Engineer: What is the target?

Analyst: It is a phosphate ABC transporter substrate-binding protein from unclassified Gammaproteobacteria, possibly just one domain. The site combines loop, strand and helix residues.

Engineer: Here is the target sequence: MLSMLFMMSVFSVVLAEPDEEDTFYIIVNKNNSIETITIGQLSRVFTKKTKKFDNGVAALPIAQRASRSVTQLFNLRVLKKNAKQLKYYWSRKMFSGSSKPPKALSSDMEVEKFVASLQNAIGYVSQLPTSTQVKVLTVEP

The starting nanobody, numbered sequentially along its chain, is: QVQLVESGGGLVQVGGSLRLSCVVSGSISDLYSIGWYRQAPGKRREMVADIKIDGRIKYAGSVKGRFTISRDNAKKTSYLQMNNVKPEDTGVYYCRLSFIGIYWGQGTQVTVSS

Co-folded model of the target and the binder:
Amino acid sequence: MLSMLFMMSVFSVVLAEPDEEDTFYIIVNKNNSIETITIGQLSRVFTKKTKKFDNGVAALPIAQRASRSVTQLFNLRVLKKNAKQLKYYWSRKMFSGSSKPPKALSSDMEVEKFVASLQNAIGYVSQLPTSTQVKVLTVEP
Amino acid sequence: QVQLVESGGGLVQVGGSLRLSCVVSGSISDLYSIGWYRQAPGKRREMVADIKIDGRIKYAGSVKGRFTISRDNAKKTSYLQMNNVKPEDTGVYYCRLSFIGIYWGQGTQVTVSS
């Protein structure tokens, strides 16, 4: 059911659907051949321990800004790292010159746009995507 | 795979009590929210109670004070204690887990008889 419509209840319906469900969804480009991913694979991609999905296709991880609740949730559930642990992980990687954190975008919409434009991108969003140019992966533990 | 198995449903008299259980199977961390939804015939599935990942507990107004949700992470089980049940509590009760996406159990029938 749509959340309470605050602005208008008379002639037009204002649809405001902020929904906090303690979850997120993994999205890729609609033309990407993968349909499923394990949590372990997802973790390796987003910590840049690999540059490819298990089927050999290149993988470009797209994160969101650290201040976003979806990012904190993803980091805990997938990376099993809080903000301090993740900062330490990336500090070591950057100091050694081996890799940089994934590009961090500021909203679900920006992630959807980026993933829609790039066949090998993979990102996470707090709500089911609205674009037909992306698809949601089945995530297996 | 993540699976949710509800149990404890059945026939209960008005004013009685019943305890539902939901066992979470699969190799996932305890960093999830878990709750109970119900669906009466001809009605939409509605939230009954939910334990959020940050520990907050939410109840539907219609069950507050009568139902209690809890979880035992060691047993990977959520409980819904239903006290002072009413005819309007009749329906199929579903366990719902939020982790990476949403998972549902198959449901357990609760029938409150007068």
């Amino acid at each position: 059911m749509l959340s309470m419509l605050f602005m208008m209840s008379v002639f037009s319906v204002v649809l405001a659907e902020p929904d906090e469900e303690d979850t997120f969804y993994i999205i890729v480009n609609k033309n990407n051949s993968i349909e499923t991913i394990t949590i372990g694979q997802l973790s390796r991609v987003f910590t840049k321990k690999t540059k490819k999905f298990d089927n050999g296709v290149a993988a470009l991880p797209i994160a969101q800004r650290a201040s976003r609740s979806v990012t904190q949730l993803f980091n805990l559930r997938v990376l099993k790292k809080n903000a301090k642990q993740l900062k330490y992980y990336w500090s070591r990687k950057m100091f050694s010159g081996s890799s940089k954190p994934p590009k961090a975008l500021s909203s679900d919409m920006e992630v959807e746009k980026f993933v829609a434009s790039l066949q090998n991108a993979i990102g996470y969003v707090s709500q089911l995507p609205t674009s037909t140019q992306v698809k949601v992966l089945t995530v297996e533990p | 795979q993540v699976q949710l198995v509800e149990s404890g449903g059945g026939l209960v008299q008005v004013g009685g009590s019943l305890r539902l259980s939901c066992v979470v199977s699969g190799s996932i961390s305890d960093l999830y929210s878990i709750g109970w939804y119900r669906q009466a015939p001809g009605k939409r599935r509605e939230m009954v109670a939910d334990i959020k990942i940050d520990g907050r507990i939410k109840y539907a107004g219609s069950v507050k004070g009568r139902f209690t949700i809890s979880r035992d992470n060691a047993k990977k089980t959520s409980y819904l204690q239903m006290n002072n049940v009413k005819p309007e509590d009749t329906g199929v009760y579903y366990c719902r887990l939020s982790f990476i996406g949403i998972y549902w159990g198959q449901g357990t029938q609760v029938t409150v008889s007068s």

How do they meet?

Analyst: The nanobody's CDR3 lies along target residues Glu21 to Phe24 and reaches Ile39, Arg77 and Val139. CDR1 touches Asp22, Leu76, Arg77 and Pro141, and CDR2 meets Asp22. All structures and binding effects here are computed, not measured.

Engineer: What does I28V+Y32D in CDR1 do?

Analyst: Predicted binding is essentially unchanged, so the starting design remains the parent sequence. Binder Tyr32 only grazes target Arg77, whereas Asp32 forms a salt bridge with it. However, Val28 lacks Ile28's contact with target Pro141, and binder Leu31 lets go of Leu76 and Arg77. Gains and losses may cancel.

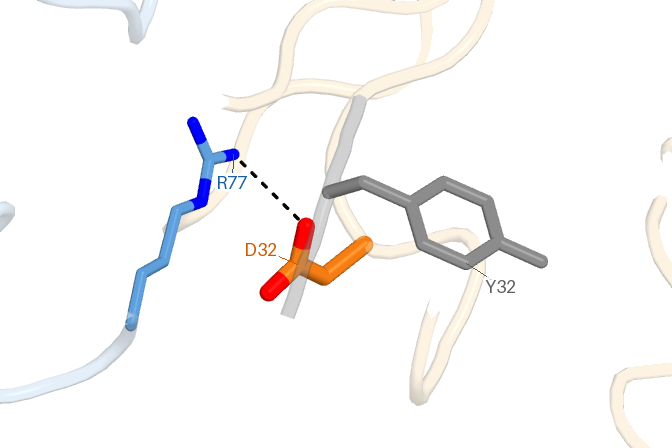
Y32D beside target Arg77, with the old side chain gray, the new one orange and target residues blue. Each close-up shows one of several predicted models, with close polar atoms joined by dashes; the text follows the consensus of the predictions, so the two can differ.

Engineer: And Y32E alone?

Analyst: It underperforms in silico. Glu32 also pairs with target Arg77, but again the binder's Leu31 and Ile28 lose their contacts. An acid here seems to gain its salt bridge at the neighbors' expense.

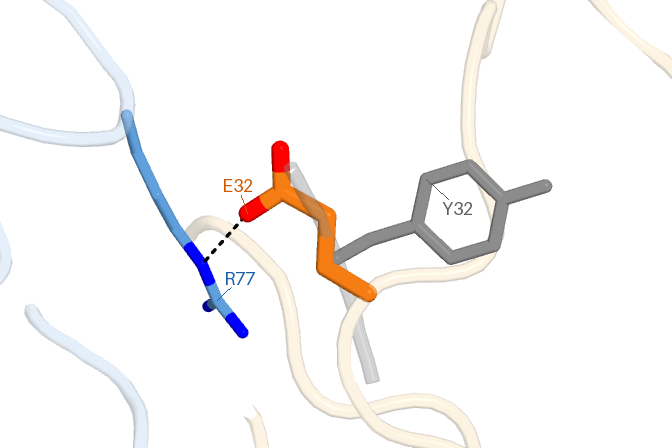
Y32E beside target Arg77.

Engineer: What about G101T in CDR3?

Analyst: The predicted effect is strongly negative. Binder Gly101 hydrogen-bonds through its backbone to target Thr23 and Phe24, while the threonine design has no reliable docked structure. Such a close backbone approach may leave no room for a side chain.

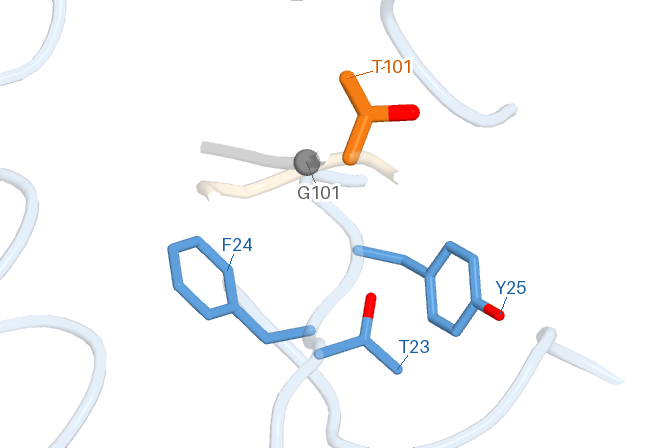
G101T with target Thr23, Phe24 and Tyr25.

Engineer: How does G101E+I102V fare?

Analyst: Predicted binding is far weaker. The mutations replace that glycine and shorten binder Ile102, which rests on target Thr23, and no dependable pose emerges. Losing glycine could suffice, though the two effects aren't separated.

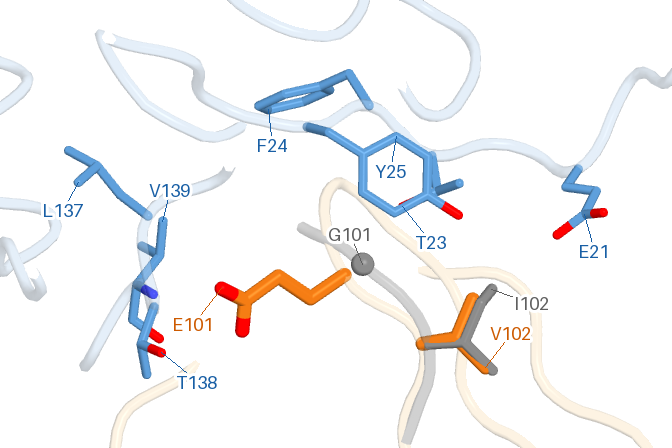
G101E+I102V laid onto the parent's pose, near target Thr23, Phe24 and Tyr25.

Engineer: What happens with S98M in CDR3?

Analyst: It outperforms the parent in silico and becomes the new parent sequence. Binder Ser98 touches target Asp22 and hydrogen-bonds to Glu21 and Arg77. Met98 gives up those bonds but lies against Asp19, Asp22 and Thr23. Binder Lys52 also gains a salt bridge to Asp19, while Ile102 leaves Thr23. The long, flexible side chain probably helps by covering more of this loop.

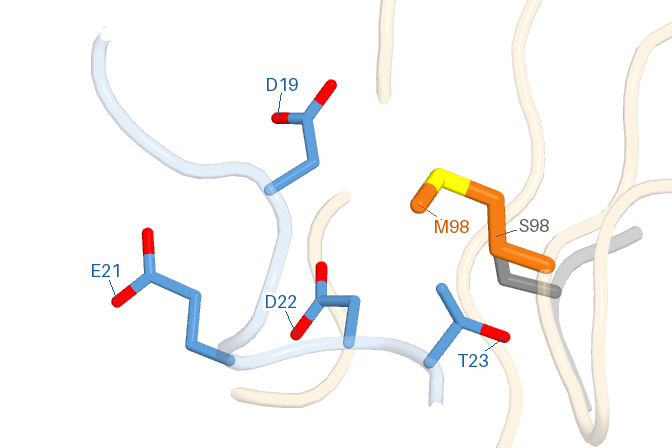
S98M with target Asp19, Glu21, Asp22 and Thr23.

Engineer: And S33T+R96Q on top of that?

Analyst: The modelled interaction gets stronger, and both mutations join the parent sequence. In CDR1, Thr33 keeps serine's hydrogen bond and packing with target Asp22. In CDR3, Arg96 by now only brushes target Asp19, and Gln96 has no lasting contact. The pose shifts, and binder Ile53 leaves Asp22. These contacts don't explain the gain, and neither mutation can be credited alone.

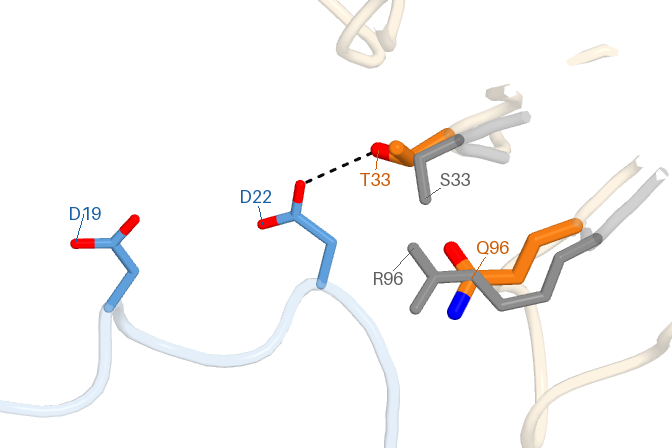
S33T+R96Q with target Asp19 and Asp22.

Engineer: What does F99Q do in CDR3?

Analyst: Predicted binding is much weaker. Gln99 retains the backbone hydrogen bonds to target Thr23 and Arg77 but loses phenylalanine's packing against Ile39 and Arg77. The binder shifts, and its Ile100 also loses Ile39. A polar amide appears to be a poor substitute for the ring on this surface.

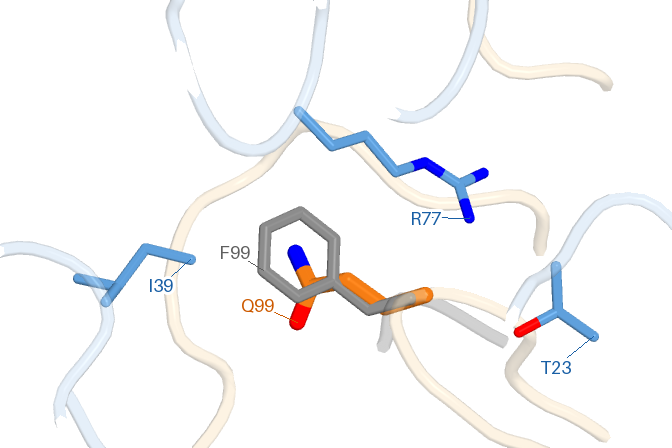
F99Q with target Thr23, Ile39 and Arg77.

Engineer: How about Y32N+G101A?

Analyst: This design underperforms badly in silico and has no trustworthy pose. Binder Tyr32 has little contact to lose, so I suspect Gly101. Even a methyl group may disturb its bonding to target Thr23 and Phe24, although alanine isn't tested alone.

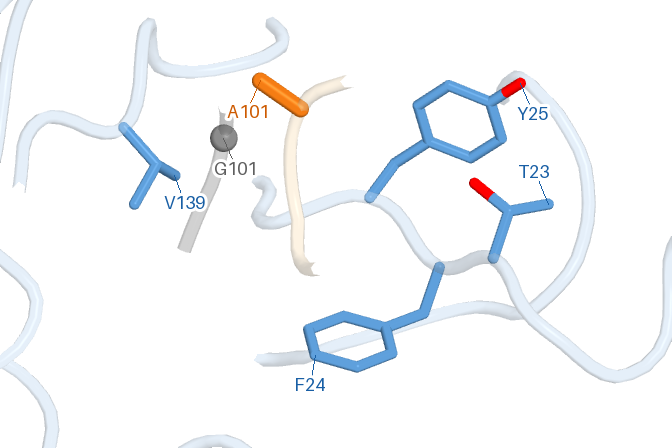
G101A with target Thr23, Phe24, Tyr25 and Val139.

Engineer: And I100Y in CDR3?

Analyst: The modelled interaction gets far weaker. Binder Ile100 nestles among target Phe24, Ile39 and Val139, but with tyrosine no convincing complex forms. That hydrophobic cluster may not accommodate a larger ring with a polar tip.

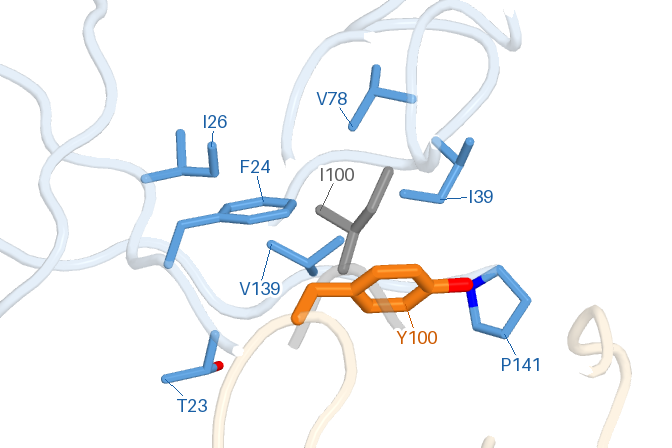
I100Y with target residues including Phe24, Ile39 and Val139.

Engineer: What comes of L31H+F99L?

Analyst: The predicted effect is negative and large. Both binder positions keep their backbone hydrogen bonds, but His31 loses leucine's packing on target Leu76, and Leu99 touches Arg77 without reaching Ile39. The pose moves, and binder Lys52 loses a salt bridge to Asp22. Either lost hydrophobic contact could contribute.

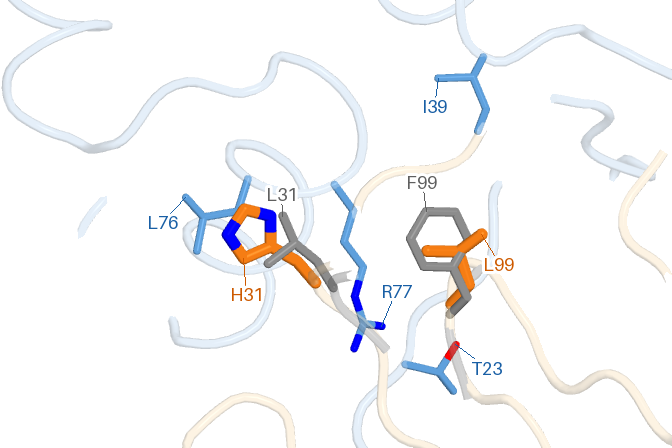
L31H+F99L with target Thr23, Ile39, Leu76 and Arg77.

Engineer: What about S27R in CDR1?

Analyst: The predicted effect is neutral, and the parent sequence stays. The pose shifts, but arginine, like serine, only skims target Pro141, so the added charge has no evident partner.

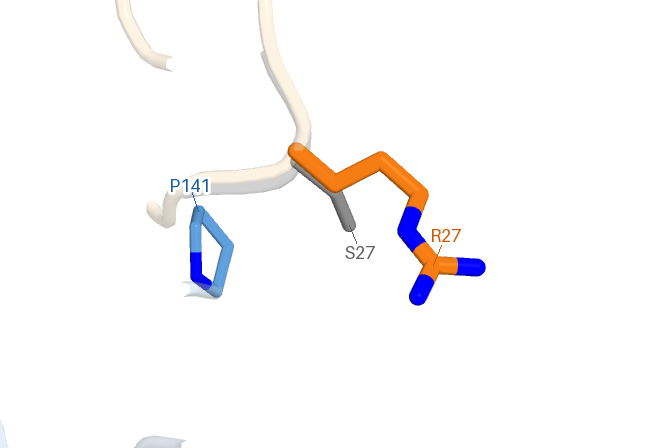
S27R beside target Pro141.

Engineer: How does G101F do?

Analyst: It underperforms by a wide margin in silico. Glycine's backbone bonds to target Thr23 and Phe24 give way to an uncertain pose. A hydrophobic ring seems no easier to fit here than a polar group.

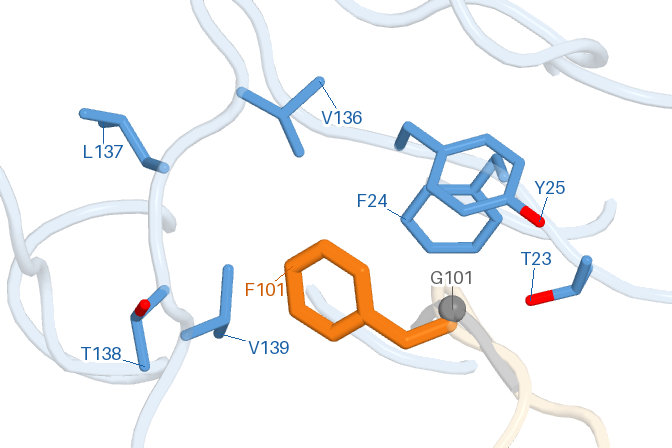
G101F laid onto the parent's pose, near target Thr23, Phe24 and Tyr25.

Engineer: And L31A+F99L?

Analyst: Predicted binding is weaker. Binder Leu99 again misses target Ile39, while Ala31 keeps both the Leu76 packing and the backbone bond to Arg77. This design differs from L31H+F99L only at position 31 and loses less, suggesting that alanine suits the spot better than histidine.

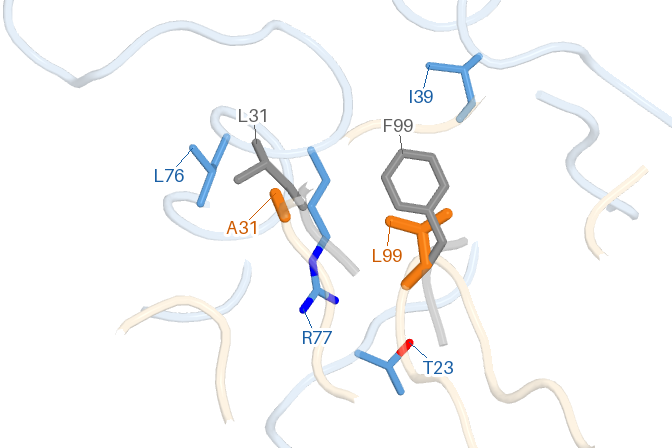
L31A+F99L with target Thr23, Ile39, Leu76 and Arg77.

Engineer: What does T33R do beside the target's acidic loop?

Analyst: The modelled interaction gets weaker. Arg33 still touches target Asp22 but trades threonine's hydrogen bond to it for a salt bridge with Asp19. Binder Arg56 gains a salt bridge to Glu21 and Ile53 returns to Asp22, yet Lys52 and Met98 both lose Asp22. The new charge pairs apparently don't repay that disruption.

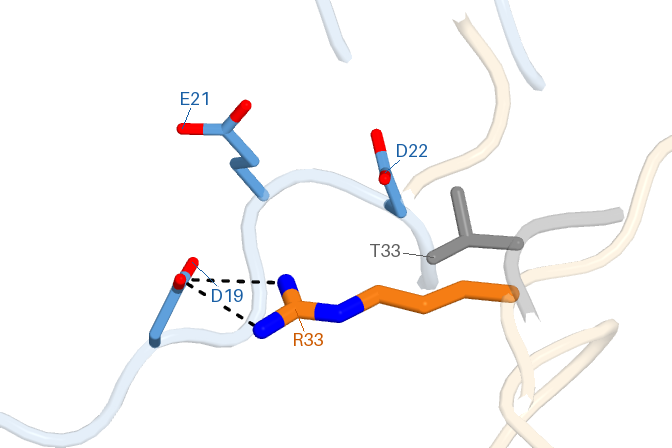
T33R with target Asp19, Glu21 and Asp22.

Engineer: What about G101L?

Analyst: Predicted binding is much weaker. With leucine replacing the glycine that bonds to target Thr23 and Phe24, the binder has no credible placement. As with the other substitutions here, crowding or a loss of glycine's backbone freedom could be responsible.

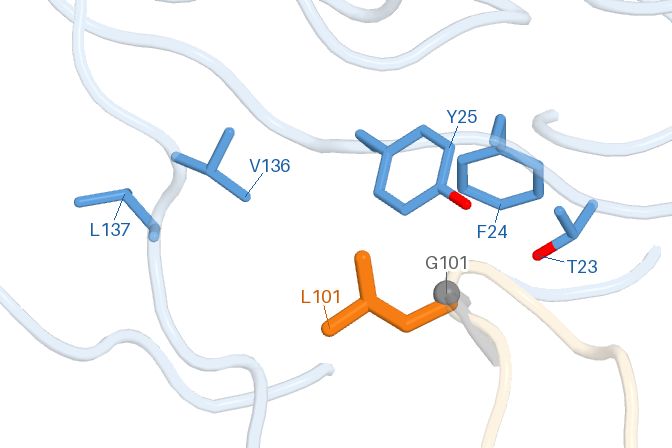
G101L laid onto the parent's pose, near target Thr23, Phe24 and Tyr25.

Engineer: And F99E+I100V?

Analyst: The predicted effect is sharply negative, with no reliable pose to inspect. A charge replaces the binder ring that covers target Ile39, and valine shortens the side chain contacting Phe24, Ile39 and Val139. Both could erode hydrophobic packing, but their shares are unknown.

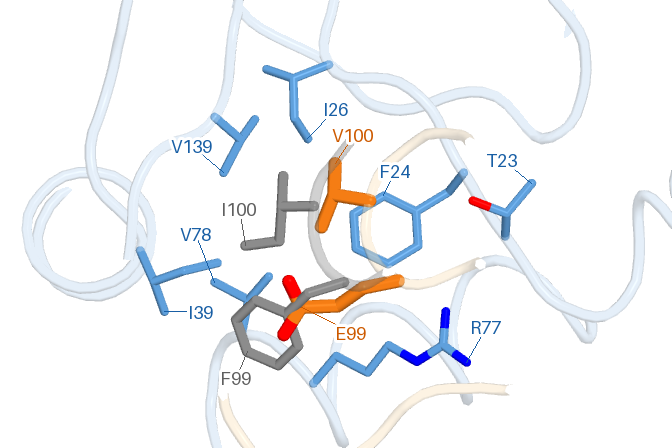
F99E+I100V with target residues including Phe24, Ile39, Arg77 and Val139.

Engineer: Which design is best overall?

Analyst: The one carrying S33T+R96Q+S98M. It outperforms the start in silico, and its interface is confidently predicted.

Its sequence is: QVQLVESGGGLVQVGGSLRLSCVVSGSISDLYTIGWYRQAPGKRREMVADIKIDGRIKYAGSVKGRFTISRDNAKKTSYLQMNNVKPEDTGVYYCQLMFIGIYWGQGTQVTVSS

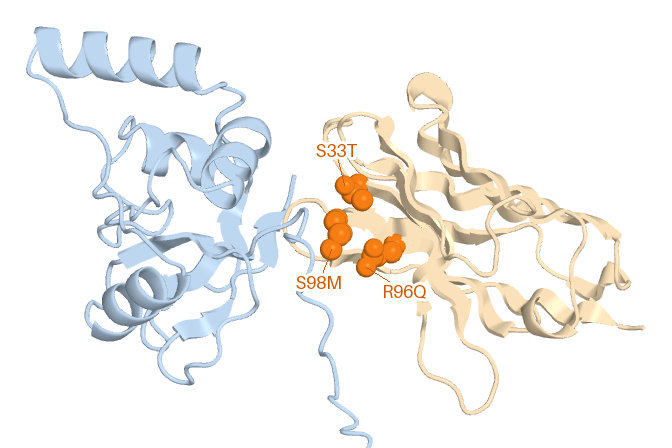
The final complex, with the target pale blue, the binder pale orange and side chains that differ from the start as orange spheres.

Engineer: So what does this target want from a binder?

Analyst: The predictions favor an interface centered on CDR3. Binder Met98 covers target Asp22 and Thr23, the ring of Phe99 lies on Ile39 and Arg77, and the aliphatic Ile100 fits among Phe24, Ile39 and Val139. Position 101 favors glycine, with its backbone bonded to Thr23 and Phe24. Around that core, they favor a nonpolar residue at binder position 31 against target Leu76 and a small hydroxyl side chain at 33 for Asp22, with Lys52 pairing with that same acid.

They argue against any side chain at binder position 101, polar or smaller replacements for Phe99, and tyrosine at 100. Added salt bridges from positions 32 or 33 bring no predicted gain and come with lost contacts nearby.